Biochemist: One residue on this target catches my eye: a phenylalanine near the end of a strand, with a lysine and an arginine close by. The protein is small nuclear ribonucleoprotein Sm D2 from a darkling beetle, part of the core of the splicing machinery. The starting binder is an antibody Fv, with a heavy chain (HC) and a light chain (LC), each numbered sequentially from its first residue.

Target: MALTKPKSEMTAEELQMREEEEFNTGPLSVLTQSVKNNTQVLINCRNNKKLLGRVKAFDRHCNIVLENVKEMWTELPRPGKGKKKAKPVNKDRFISKMFLRGDAVIIVVRNPLATAS

Starting design: VH: EVQLVQSGAEVKKPGASVKVSCKASGYTDIFQAFSWVRQAPGQRLEWMGYIFHKFGLIKYNEKFTGRVTITRDTSASTAYMELSSLRSEDTAVYYCARDLVDDYYVDEGALEYWGQGTLVTVSS VL: DIQMTQSPSSLSASVGDRVTITCRASQDIRGQVNWYQQKPGKAPKLLLYYGGNLASGVPSRFSGSGSGTDYTLTISSLQPEDFATYFCQQHFQDPGTFGGGTKVEIK

Structure prediction before any mutation:
């Protein structure tokens, strides 16, 4: 795209067009498609949890409002006394809506288990 | 210290509107979610709606759709709830409340901080 | 909407008693229950969230348990400051509905 001039030199219409292009073709397009198609994304977060949910809104800094979120993580359970071996246990919980800070996001992908529904 | 300060008590006639404000202080994080909850005398709490303050993203309880309007002023860290076409059964204490926040996200589930409440009395 | 039915509606207890309050949801809420304390003329205070996690500053005598449709708030040793009304809330699905409350009174 040829939108290389500073934001301070842009008209309101030019700024809107640049933002639309960034959201439709840039690295955030997965989030745009989630909003448009009401589809799920999978998000890896810095707290070692994964979030599977639908994007309601987002900004250029990857701050995201999610709905119908499955929060997923793995724990090592404490073994009984004297035991050293423990198998990881997968945990999840449901969150009806959330605001995710962009600085917590490692990666956003389309739901890898997406089905044609 | 987080504080939610609401506007003062109001007395209204049936058919009027009321607008209650909720100002957050004691932090500068704009990633806040606010809910509005009311409690009529002797009744259970009733969730009215929420707003994600930064985005102006709003969801209403369908019971109040058409009568409740939630808005915000991002420059003042203030949320507003307006209830129109007031009836005597709208007499209640109206609370704003902020969702619980951790280091990475705000999940709309648990109401951690509450305003002091605003009594709205609707009488003829 | 998911209905939350609390029991009992009120109880009388003495300092030191173990107090148990229950909530039943009209459908499975997968542990998504919060508990609040409310004193007369005051806003509610969050005690427990997502089943059994203590809110900041809440003493460990408060605990939550349950699954499916049945959930319990327990106060292991009632203190003078615990005389209040307690509400459950489901947050599994909008609108997040509250129980009718349980008033804990001094005997």
């Amino acid at each position: 795209m040829a939108l290389t001039k500073p934001k301070s030199e842009m008209t309101a219409e030019e700024l809107q067009m640049r933002e639309e292009e960034e959201f439709n073709t840039g690295p955030l397009s997965v989030l745009t498609q989630s909003v448009k198609n009401n589809t799920q994304v999978l998000i890896n977060c810095r707290n070692n949890k994964k979030l599977l949910g639908r994007v309601k809104a987002f900004d250029r800094h990857c701050n995201i409002v999610l709905e119908n979120v499955k929060e997923m993580w793995t724990e090592l359970p404490r073994p009984g006394k004297g035991k050293k071996k423990a198998k990881p246990v997968n945990k999840d919980r449901f969150i009806s809506k959330m605001f995710l800070r962009g600085d917590a996001v490692i990666i956003v992908v389309r739901n890898p288990l997406a089905t044609a529904s | 210290e987080v504080q939610l300060v609401q506007s003062g008590a109001e007395v209204k006639k049936p058919g009027a509107s009321v607008k209650v404000s909720c100002k957050a202080s004691g932090y500068t994080d704009i990633f806040q979610a606010f809910s509005w909850v009311r409690q009529a005398p002797g009744q259970r709490l009733e969730w009215m709606g929420y707003i994600f303050h930064k985005f102006g993203l709003i969801k209403y309880n369908e019971k109040f759709t058409g009568r409740v309007t939630i808005t915000r002023d991002t420059s003042a860290s203030t949320a507003y709830m307006e209830l129109s076409s007031l009836r005597s059964e709208d007499t209640a204490v109206y609370y704003c409340a902020r969702d619980l926040v951790d280091d990475y996200y705000v999940d709309e589930g648990a109401l951690e901080y509450w305003g002091q409440g605003t009594l709205v009395t609707v009488s003829s | 909407d998911i209905q939350m039915t609390q029991s009992p509606s009120s109880l009388s207890a003495s300092v030191g008693d173990r107090v148990t309050i229950t909530c039943r949801a009209s459908q499975d809420i997968r542990g998504q229950v919060n508990w609040y304390q409310q004193k007369p003329g005051k806003a509610p205070k969050l005690l427990l969230y997502y089943g059994g996690n203590l809110a900041s500053g809440v003493p460990s005598r408060f605990s939550g348990s349950g699954s499916g449709t049945d959930y319990t708030l327990t106060i292991s040793s009632l203190q003078p400051e615990d005389f209040a009304t307690y509400f459950c809330q489901q947050h599994f699905q909008d609108p997040g509905t509250f129980g009718g409350g349980t008033k804990v009174e001094i005997k």

Structural biologist: That is target Phe99. HC Phe31, Phe52 and Phe55 pack against it, and HC Val106 pairs with it backbone to backbone. Around it lie target Arg93, Lys97 and Arg101, with acidic Asp59 and Glu71 nearby. All of this is computed: the structures are models, and each effect comes from comparing modelled interfaces, not from a binding experiment.

Biochemist: Start in CDR-H3, with HC Tyr105→Leu/Glu108→Asp. Tyr105 hydrogen-bonds to target Asn47 and Glu71 and packs on Glu71, Met98 and Leu100. Glu108 contacts target Ser96 and Lys97. What happens?

Structural biologist: The double mutant is predicted to be neutral, so the starting design stands. Leu105 keeps only Met98, and Asp108 still packs on Lys97. HC Asp29 also loses its salt bridge with target Arg101. The lost contacts would suggest a penalty, so they don't explain this result.

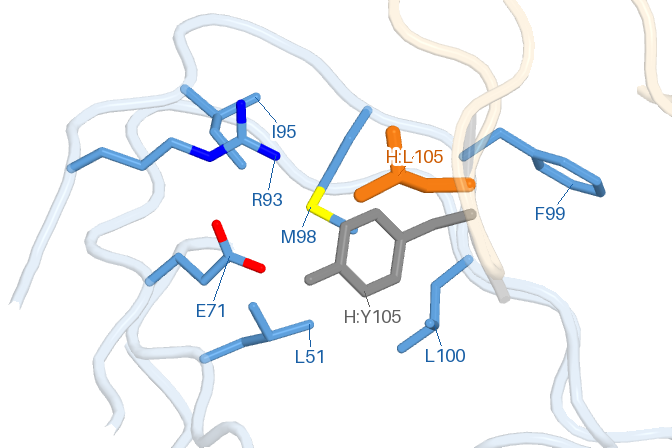
HC Tyr105→Leu with target Leu51, Glu71, Arg93, Ile95, Met98, Phe99 and Leu100; the old side chain is gray, the new one orange and the target blue. The close-ups each come from a single predicted structure, whose polar contacts are dashed; a bond that most other predictions lack is treated as absent in the text.

Biochemist: Next, CDR-H2. HC Tyr50 packs on target Lys97, and the mutation is Tyr50→Gln.

Structural biologist: This one is predicted to destabilize the complex, and it isn't kept. Gln50 has no reliably placed contact in the model. Probably the smaller, non-aromatic side chain can't cover the lysine as tyrosine does.

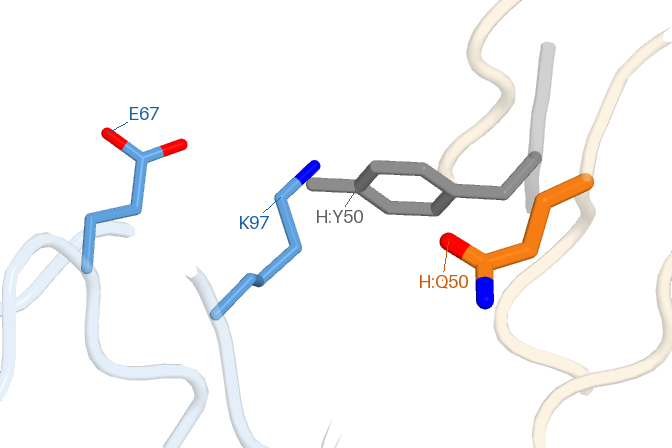
HC Tyr50→Gln, with target Glu67 and Lys97.

Biochemist: Back to CDR-H3 for HC Tyr105→Val/Val106→Trp. Tyr105 has the contacts you described, and Val106 has its backbone pairing with target Phe99.

Structural biologist: No clear predicted change, so the best design so far is still the start. Val105 keeps Met98, while Trp106 covers target Lys97, Met98 and Phe99 but loses the backbone pairing. Neighbors shift too: HC Tyr104 now hydrogen-bonds to target Asn47 and Glu71, giving up its backbone pairing with Arg101, and HC Asp107 loses its salt bridge with Arg93. Gains and losses may simply offset.

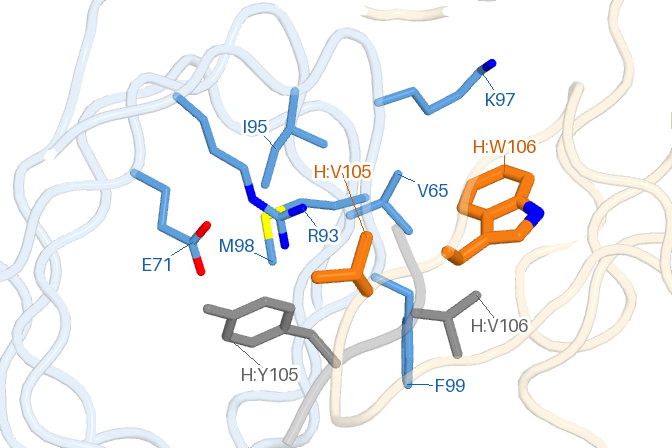
HC Tyr105→Val/Val106→Trp, with target Val65, Glu71, Arg93, Ile95, Lys97, Met98 and Phe99.

Biochemist: Now the light chain. LC Asp94, in CDR-L3, forms a salt bridge with target Lys97. How does LC Asp94→Glu do?

Structural biologist: The model sees it as equivalent, and the design stays unchanged. Glu94 leaves Lys97 and instead hydrogen-bonds to and packs on target Ser96. The charge is the same but the side chain is longer, which may let it trade one partner for the other.

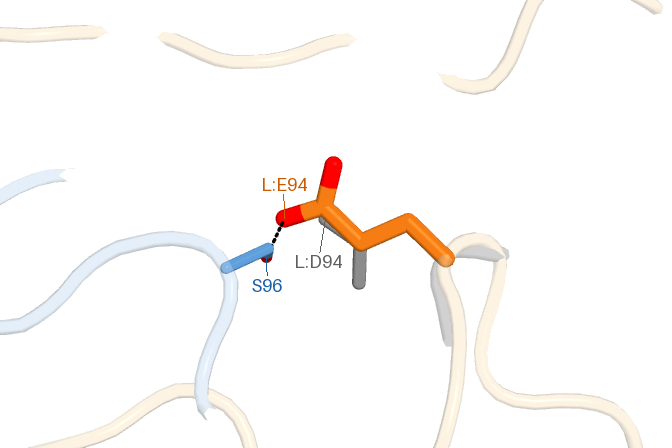
LC Asp94→Glu beside target Ser96, with the old binder laid onto the new pose.

Biochemist: What about HC Phe31→Tyr/Phe55→Asp? Phe31, in CDR-H1, packs on target Asn63, Phe99 and Arg101. Phe55, in CDR-H2, sits among Ala57, Phe58, Asn63, Val65 and Phe99.

Structural biologist: A large predicted loss, so both mutations are dropped. Neither new side chain can be placed with confidence. A charged aspartate is a poor match for the apolar surroundings of Phe55, but the pair can't tell us how much each mutation costs.

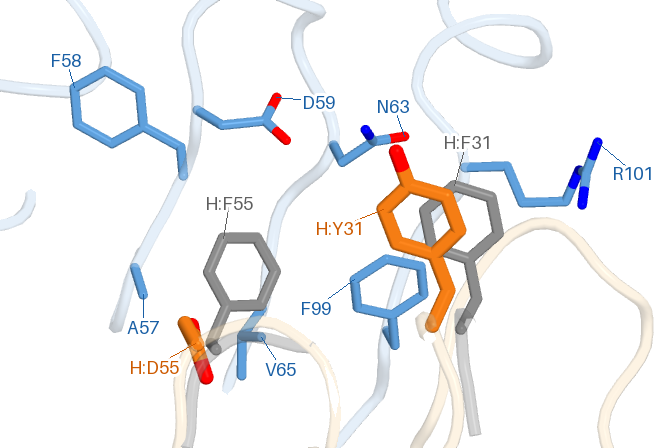
HC Phe31→Tyr/Phe55→Asp laid onto the earlier design's pose, with target Ala57, Phe58, Asp59, Asn63, Val65, Phe99 and Arg101.

Biochemist: Then take position 31 alone: HC Phe31→Val, from the same starting contacts.

Structural biologist: Predicted stability barely moves, and the best design so far keeps Phe31. Val31 still packs on target Phe99 but leaves Asn63 and Arg101. A smaller apolar side chain seems to be enough here.

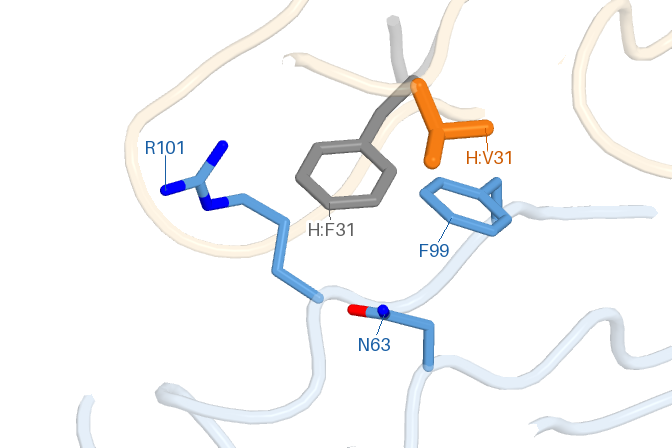
HC Phe31→Val, with target Asn63, Phe99 and Arg101.

Biochemist: HC Glu108 again, this time with its charge reversed: Glu108→Arg. The glutamate hydrogen-bonds to target Ser96 and packs on Lys97.

Structural biologist: Neutral again, and not carried forward. Arg108 makes only marginal contact with Ser96 and Lys97. Placing arginine near a lysine looks unfavorable on charge, so the contacts alone don't explain why nothing is lost.

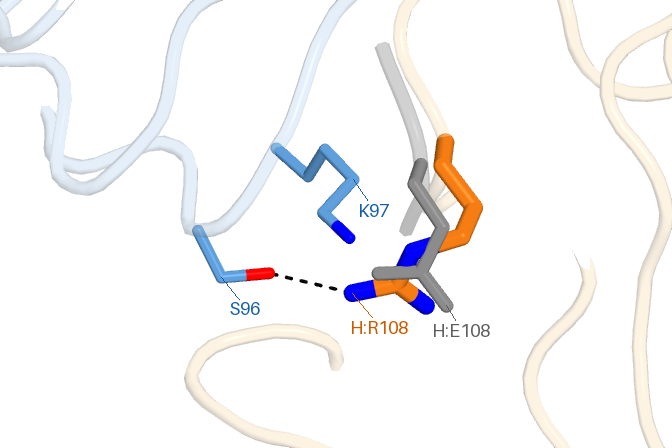
HC Glu108→Arg, with target Ser96 and Lys97.

Biochemist: In CDR-L1, LC Gln32 hydrogen-bonds to the backbone of target Phe94. The mutation is LC Gln32→Asp.

Structural biologist: It is predicted to destabilize the complex, so Gln32 stays. Asp32 has no dependable contact in the model. It is shorter and charged, and either difference could cost the hydrogen bond.

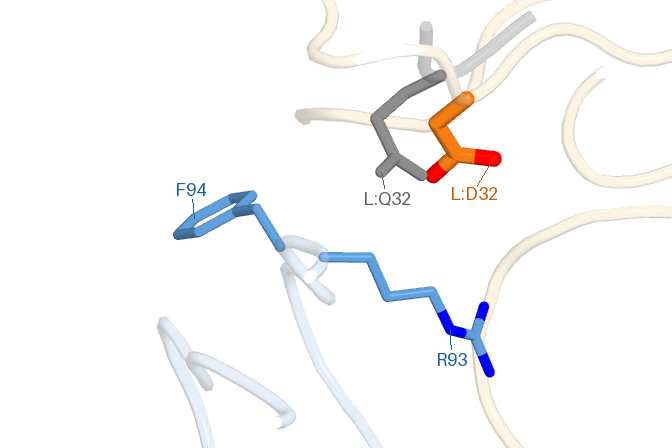
LC Gln32→Asp, with target Arg93 and Phe94.

Biochemist: HC Asp107, in CDR-H3, forms a salt bridge with target Arg93. What does HC Asp107→Tyr do?

Structural biologist: It is predicted to stabilize the complex strongly, and it becomes part of the best design so far. Tyr107 replaces the salt bridge with a hydrogen bond to Arg93, and LC Arg30 now packs on target Phe94. Tyrosine's larger aromatic surface may help, though these contacts only partly account for so large an effect.

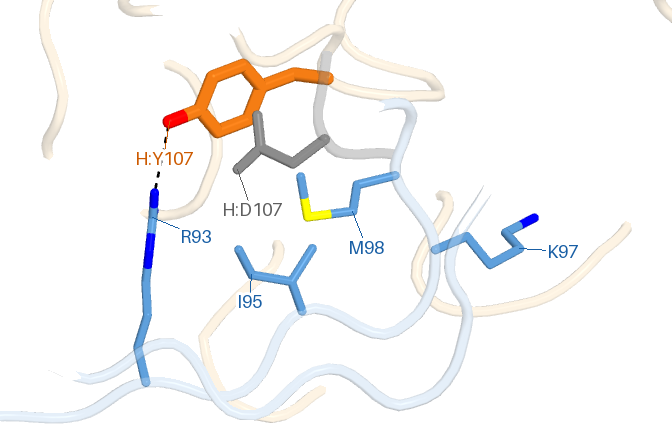
HC Asp107→Tyr, with target Arg93, Ile95, Lys97 and Met98.

Biochemist: With Tyr107 in place and bonded to target Arg93, consider HC Tyr107→His.

Structural biologist: A predicted loss against the new best, so Tyr107 remains. His107 only grazes Arg93, and the HC Asp29 salt bridge with target Arg101 disappears. Histidine is aromatic too, but smaller, and it may not reach the arginine as well.

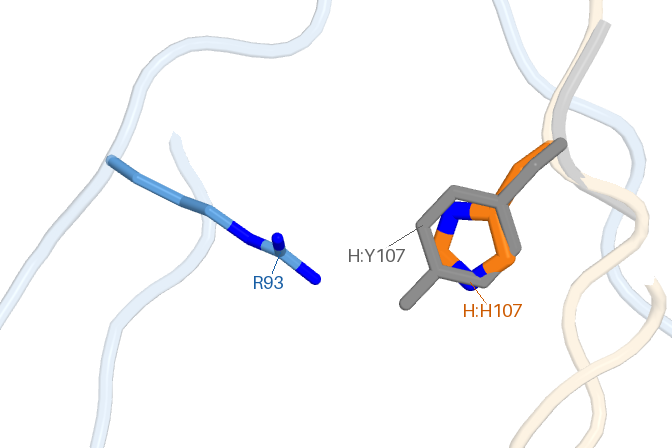
HC Tyr107→His, with target Arg93.

Biochemist: Now a mutant spanning both chains: HC Tyr105→Ile/LC Gln32→Asn. In the current model, Tyr105 also packs on target Leu51, and Gln32 hydrogen-bonds to both the backbone and side chain of Ser96.

Structural biologist: The pair is predicted to destabilize the complex, and neither mutation is retained. Ile105 packs only on Met98, and Asn32 keeps just the bond to the Ser96 backbone. LC Asn53 gains a hydrogen bond to target Arg93, evidently too little to compensate. Both positions lose polar contacts, so the cost can't be assigned to one.

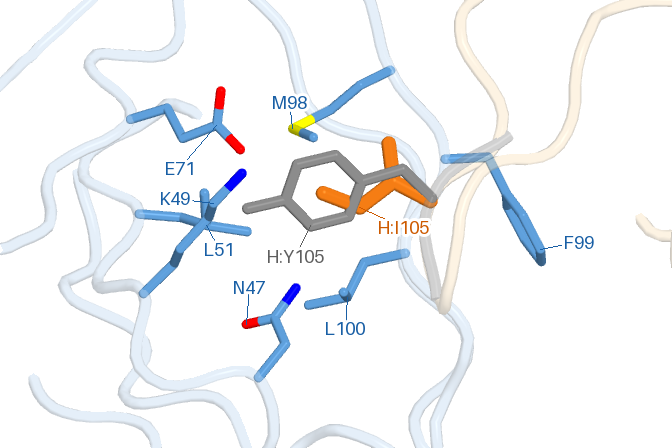
HC Tyr105→Ile, with target Asn47, Lys49, Leu51, Glu71, Met98, Phe99 and Leu100.

Biochemist: How about HC Phe31→Leu/Tyr104→Phe? Phe31 now packs on target Asn63 and Phe99. Tyr104 packs on Arg46, Asn47, Asp103 and Ala104, and pairs with Arg101 through its backbone.

Structural biologist: Essentially no predicted difference, so the best design so far is unchanged. Leu31 keeps Asn63, and Phe104 loses only the Asp103 packing. Since phenylalanine retains the aromatic ring, the hydroxyl of Tyr104 may matter little.

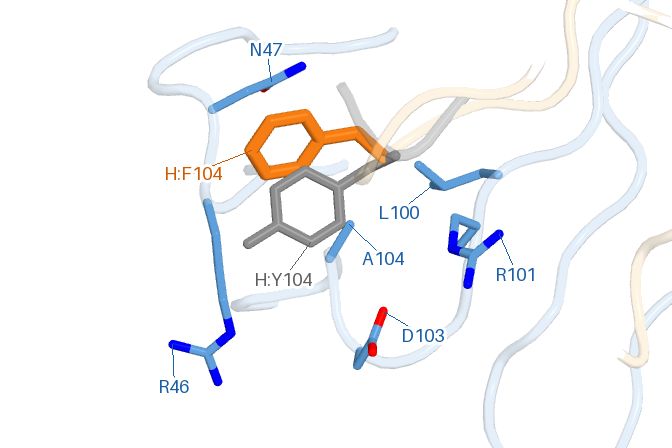
HC Tyr104→Phe, with target Arg46, Asn47, Leu100, Arg101, Asp103 and Ala104.

Biochemist: Next, HC Val101→Glu/Glu108→Val. Val101 only skims target Arg101, whereas Glu108 now packs on Lys97 and forms a salt bridge with it.

Structural biologist: There is a predicted gain, and both mutations are carried forward. Glu101 forms a salt bridge with target Arg101, a natural match of charges. Val108 packs on Lys97 and Met98, Tyr107 adds packing on Arg93, and HC Lys59 no longer crowds the like-charged Lys97. The two mutations arrive together, so their shares are unknown.

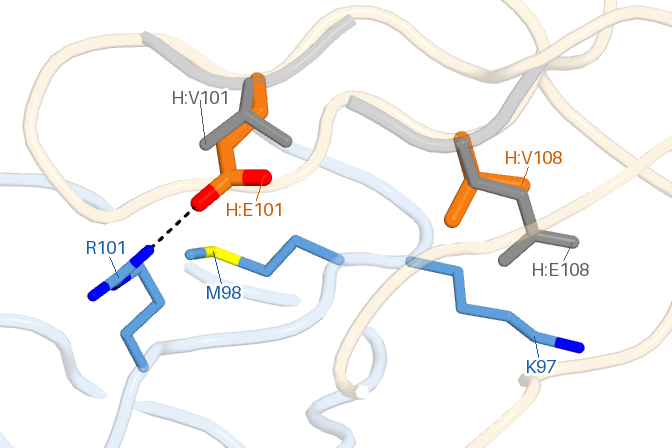
HC Val101→Glu/Glu108→Val, with target Lys97, Met98 and Arg101.

Biochemist: On that background, try HC Tyr104→Asn/Tyr105→Ile. Tyr104 has the contacts you listed; Tyr105 bonds to target Asn47 and Glu71 and packs broadly, from Leu51 to Leu100.

Structural biologist: The complex is predicted to be strongly destabilized, and the mutant is rejected. Asn104 keeps its backbone pairing but loses Arg46, Asn47 and Asp103. Ile105 keeps only Met98 and Leu100. HC Tyr107 also swings from Arg93 to Glu71 and Ile95. Losing two aromatic side chains at once probably strips away much of the packing, but the pair hides each one's share.

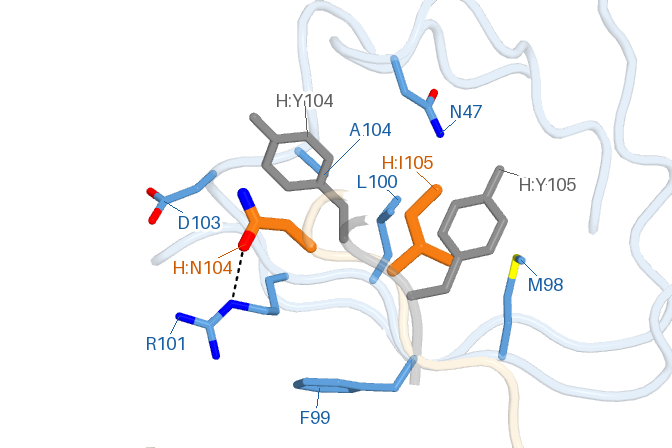
HC Tyr104→Asn/Tyr105→Ile, with target Asn47, Met98, Phe99, Leu100, Arg101, Asp103 and Ala104.

Biochemist: And HC Lys54→Tyr/Tyr104→Asn? Lys54, in CDR-H2, forms a salt bridge with target Asp59, and Tyr104 is as before.

Structural biologist: Another predicted loss, and neither mutation is kept. Tyr54 still packs on Asp59, but without a positive charge it can't form the salt bridge. Asn104 loses Arg46 and Asp103, and Tyr107 again lets go of Arg93. LC Gln32 picks up Phe94, without rescuing the mutant. The two costs remain tangled.

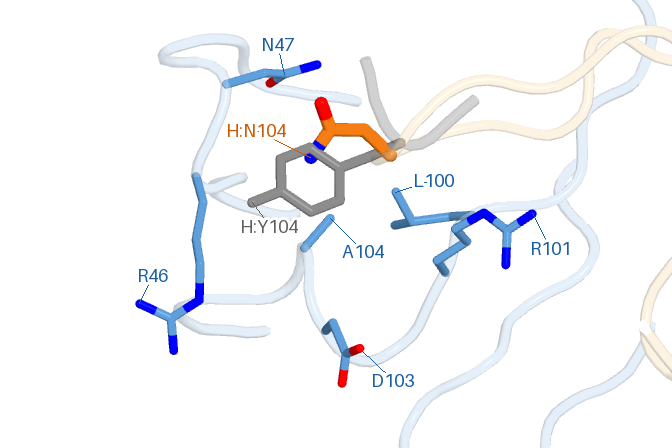
HC Tyr104→Asn, with target Arg46, Asn47, Leu100, Arg101, Asp103 and Ala104.

Biochemist: So which design finishes best?

Structural biologist: The one carrying HC Val101→Glu, Asp107→Tyr and Glu108→Val, with a large predicted gain over the start.

Final design: VH: EVQLVQSGAEVKKPGASVKVSCKASGYTDIFQAFSWVRQAPGQRLEWMGYIFHKFGLIKYNEKFTGRVTITRDTSASTAYMELSSLRSEDTAVYYCARDLEDDYYVYVGALEYWGQGTLVTVSS VL: DIQMTQSPSSLSASVGDRVTITCRASQDIRGQVNWYQQKPGKAPKLLLYYGGNLASGVPSRFSGSGSGTDYTLTISSLQPEDFATYFCQQHFQDPGTFGGGTKVEIK

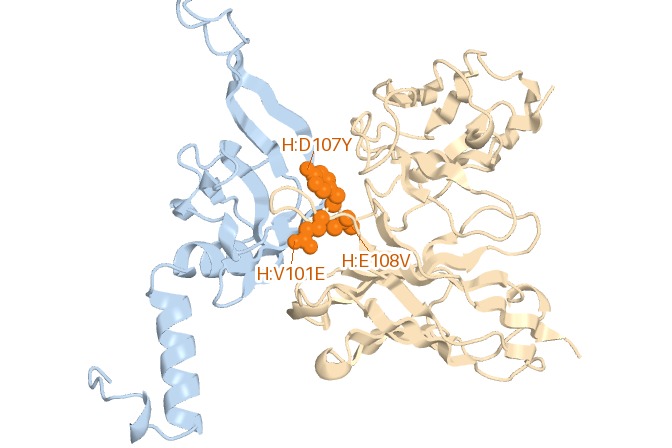
The whole final complex, with the target pale blue, the binder pale orange and the side chains that differ from the start as orange spheres.

Biochemist: What does this target want from a binder?

Structural biologist: The predictions favor an apolar center ringed by matched polar and charged contacts. Around target Phe99, HC Phe55 supplies apolar packing; aspartate there was tested only within a badly losing pair. HC 31 is more forgiving, since valine alone is neutral.

Tyrosine is the clearest preference at two sites. At HC 50, facing Lys97, it beats glutamine. At HC 107, facing Arg93, it beats both aspartate and histidine. HC 104 seems to want an aromatic ring: phenylalanine is tolerated, while asparagine appears only in losing pairs.

Biochemist: And HC 105?

Structural biologist: Less certain. Tyrosine makes many contacts, yet leucine and valine sit in neutral pairs and isoleucine in losing ones. HC 108 is permissive: arginine alone is neutral, and valine belongs to a winning pair.

For charge, the models favor acids facing Arg101, at HC 29 and perhaps HC 101, and a lysine at HC 54 facing Asp59. On the light chain, keep glutamine at 32, because aspartate loses there; at 94, aspartate and glutamate are interchangeable. Above all, avoid putting charge into the Phe99 pocket or trimming several CDR-H3 aromatics together.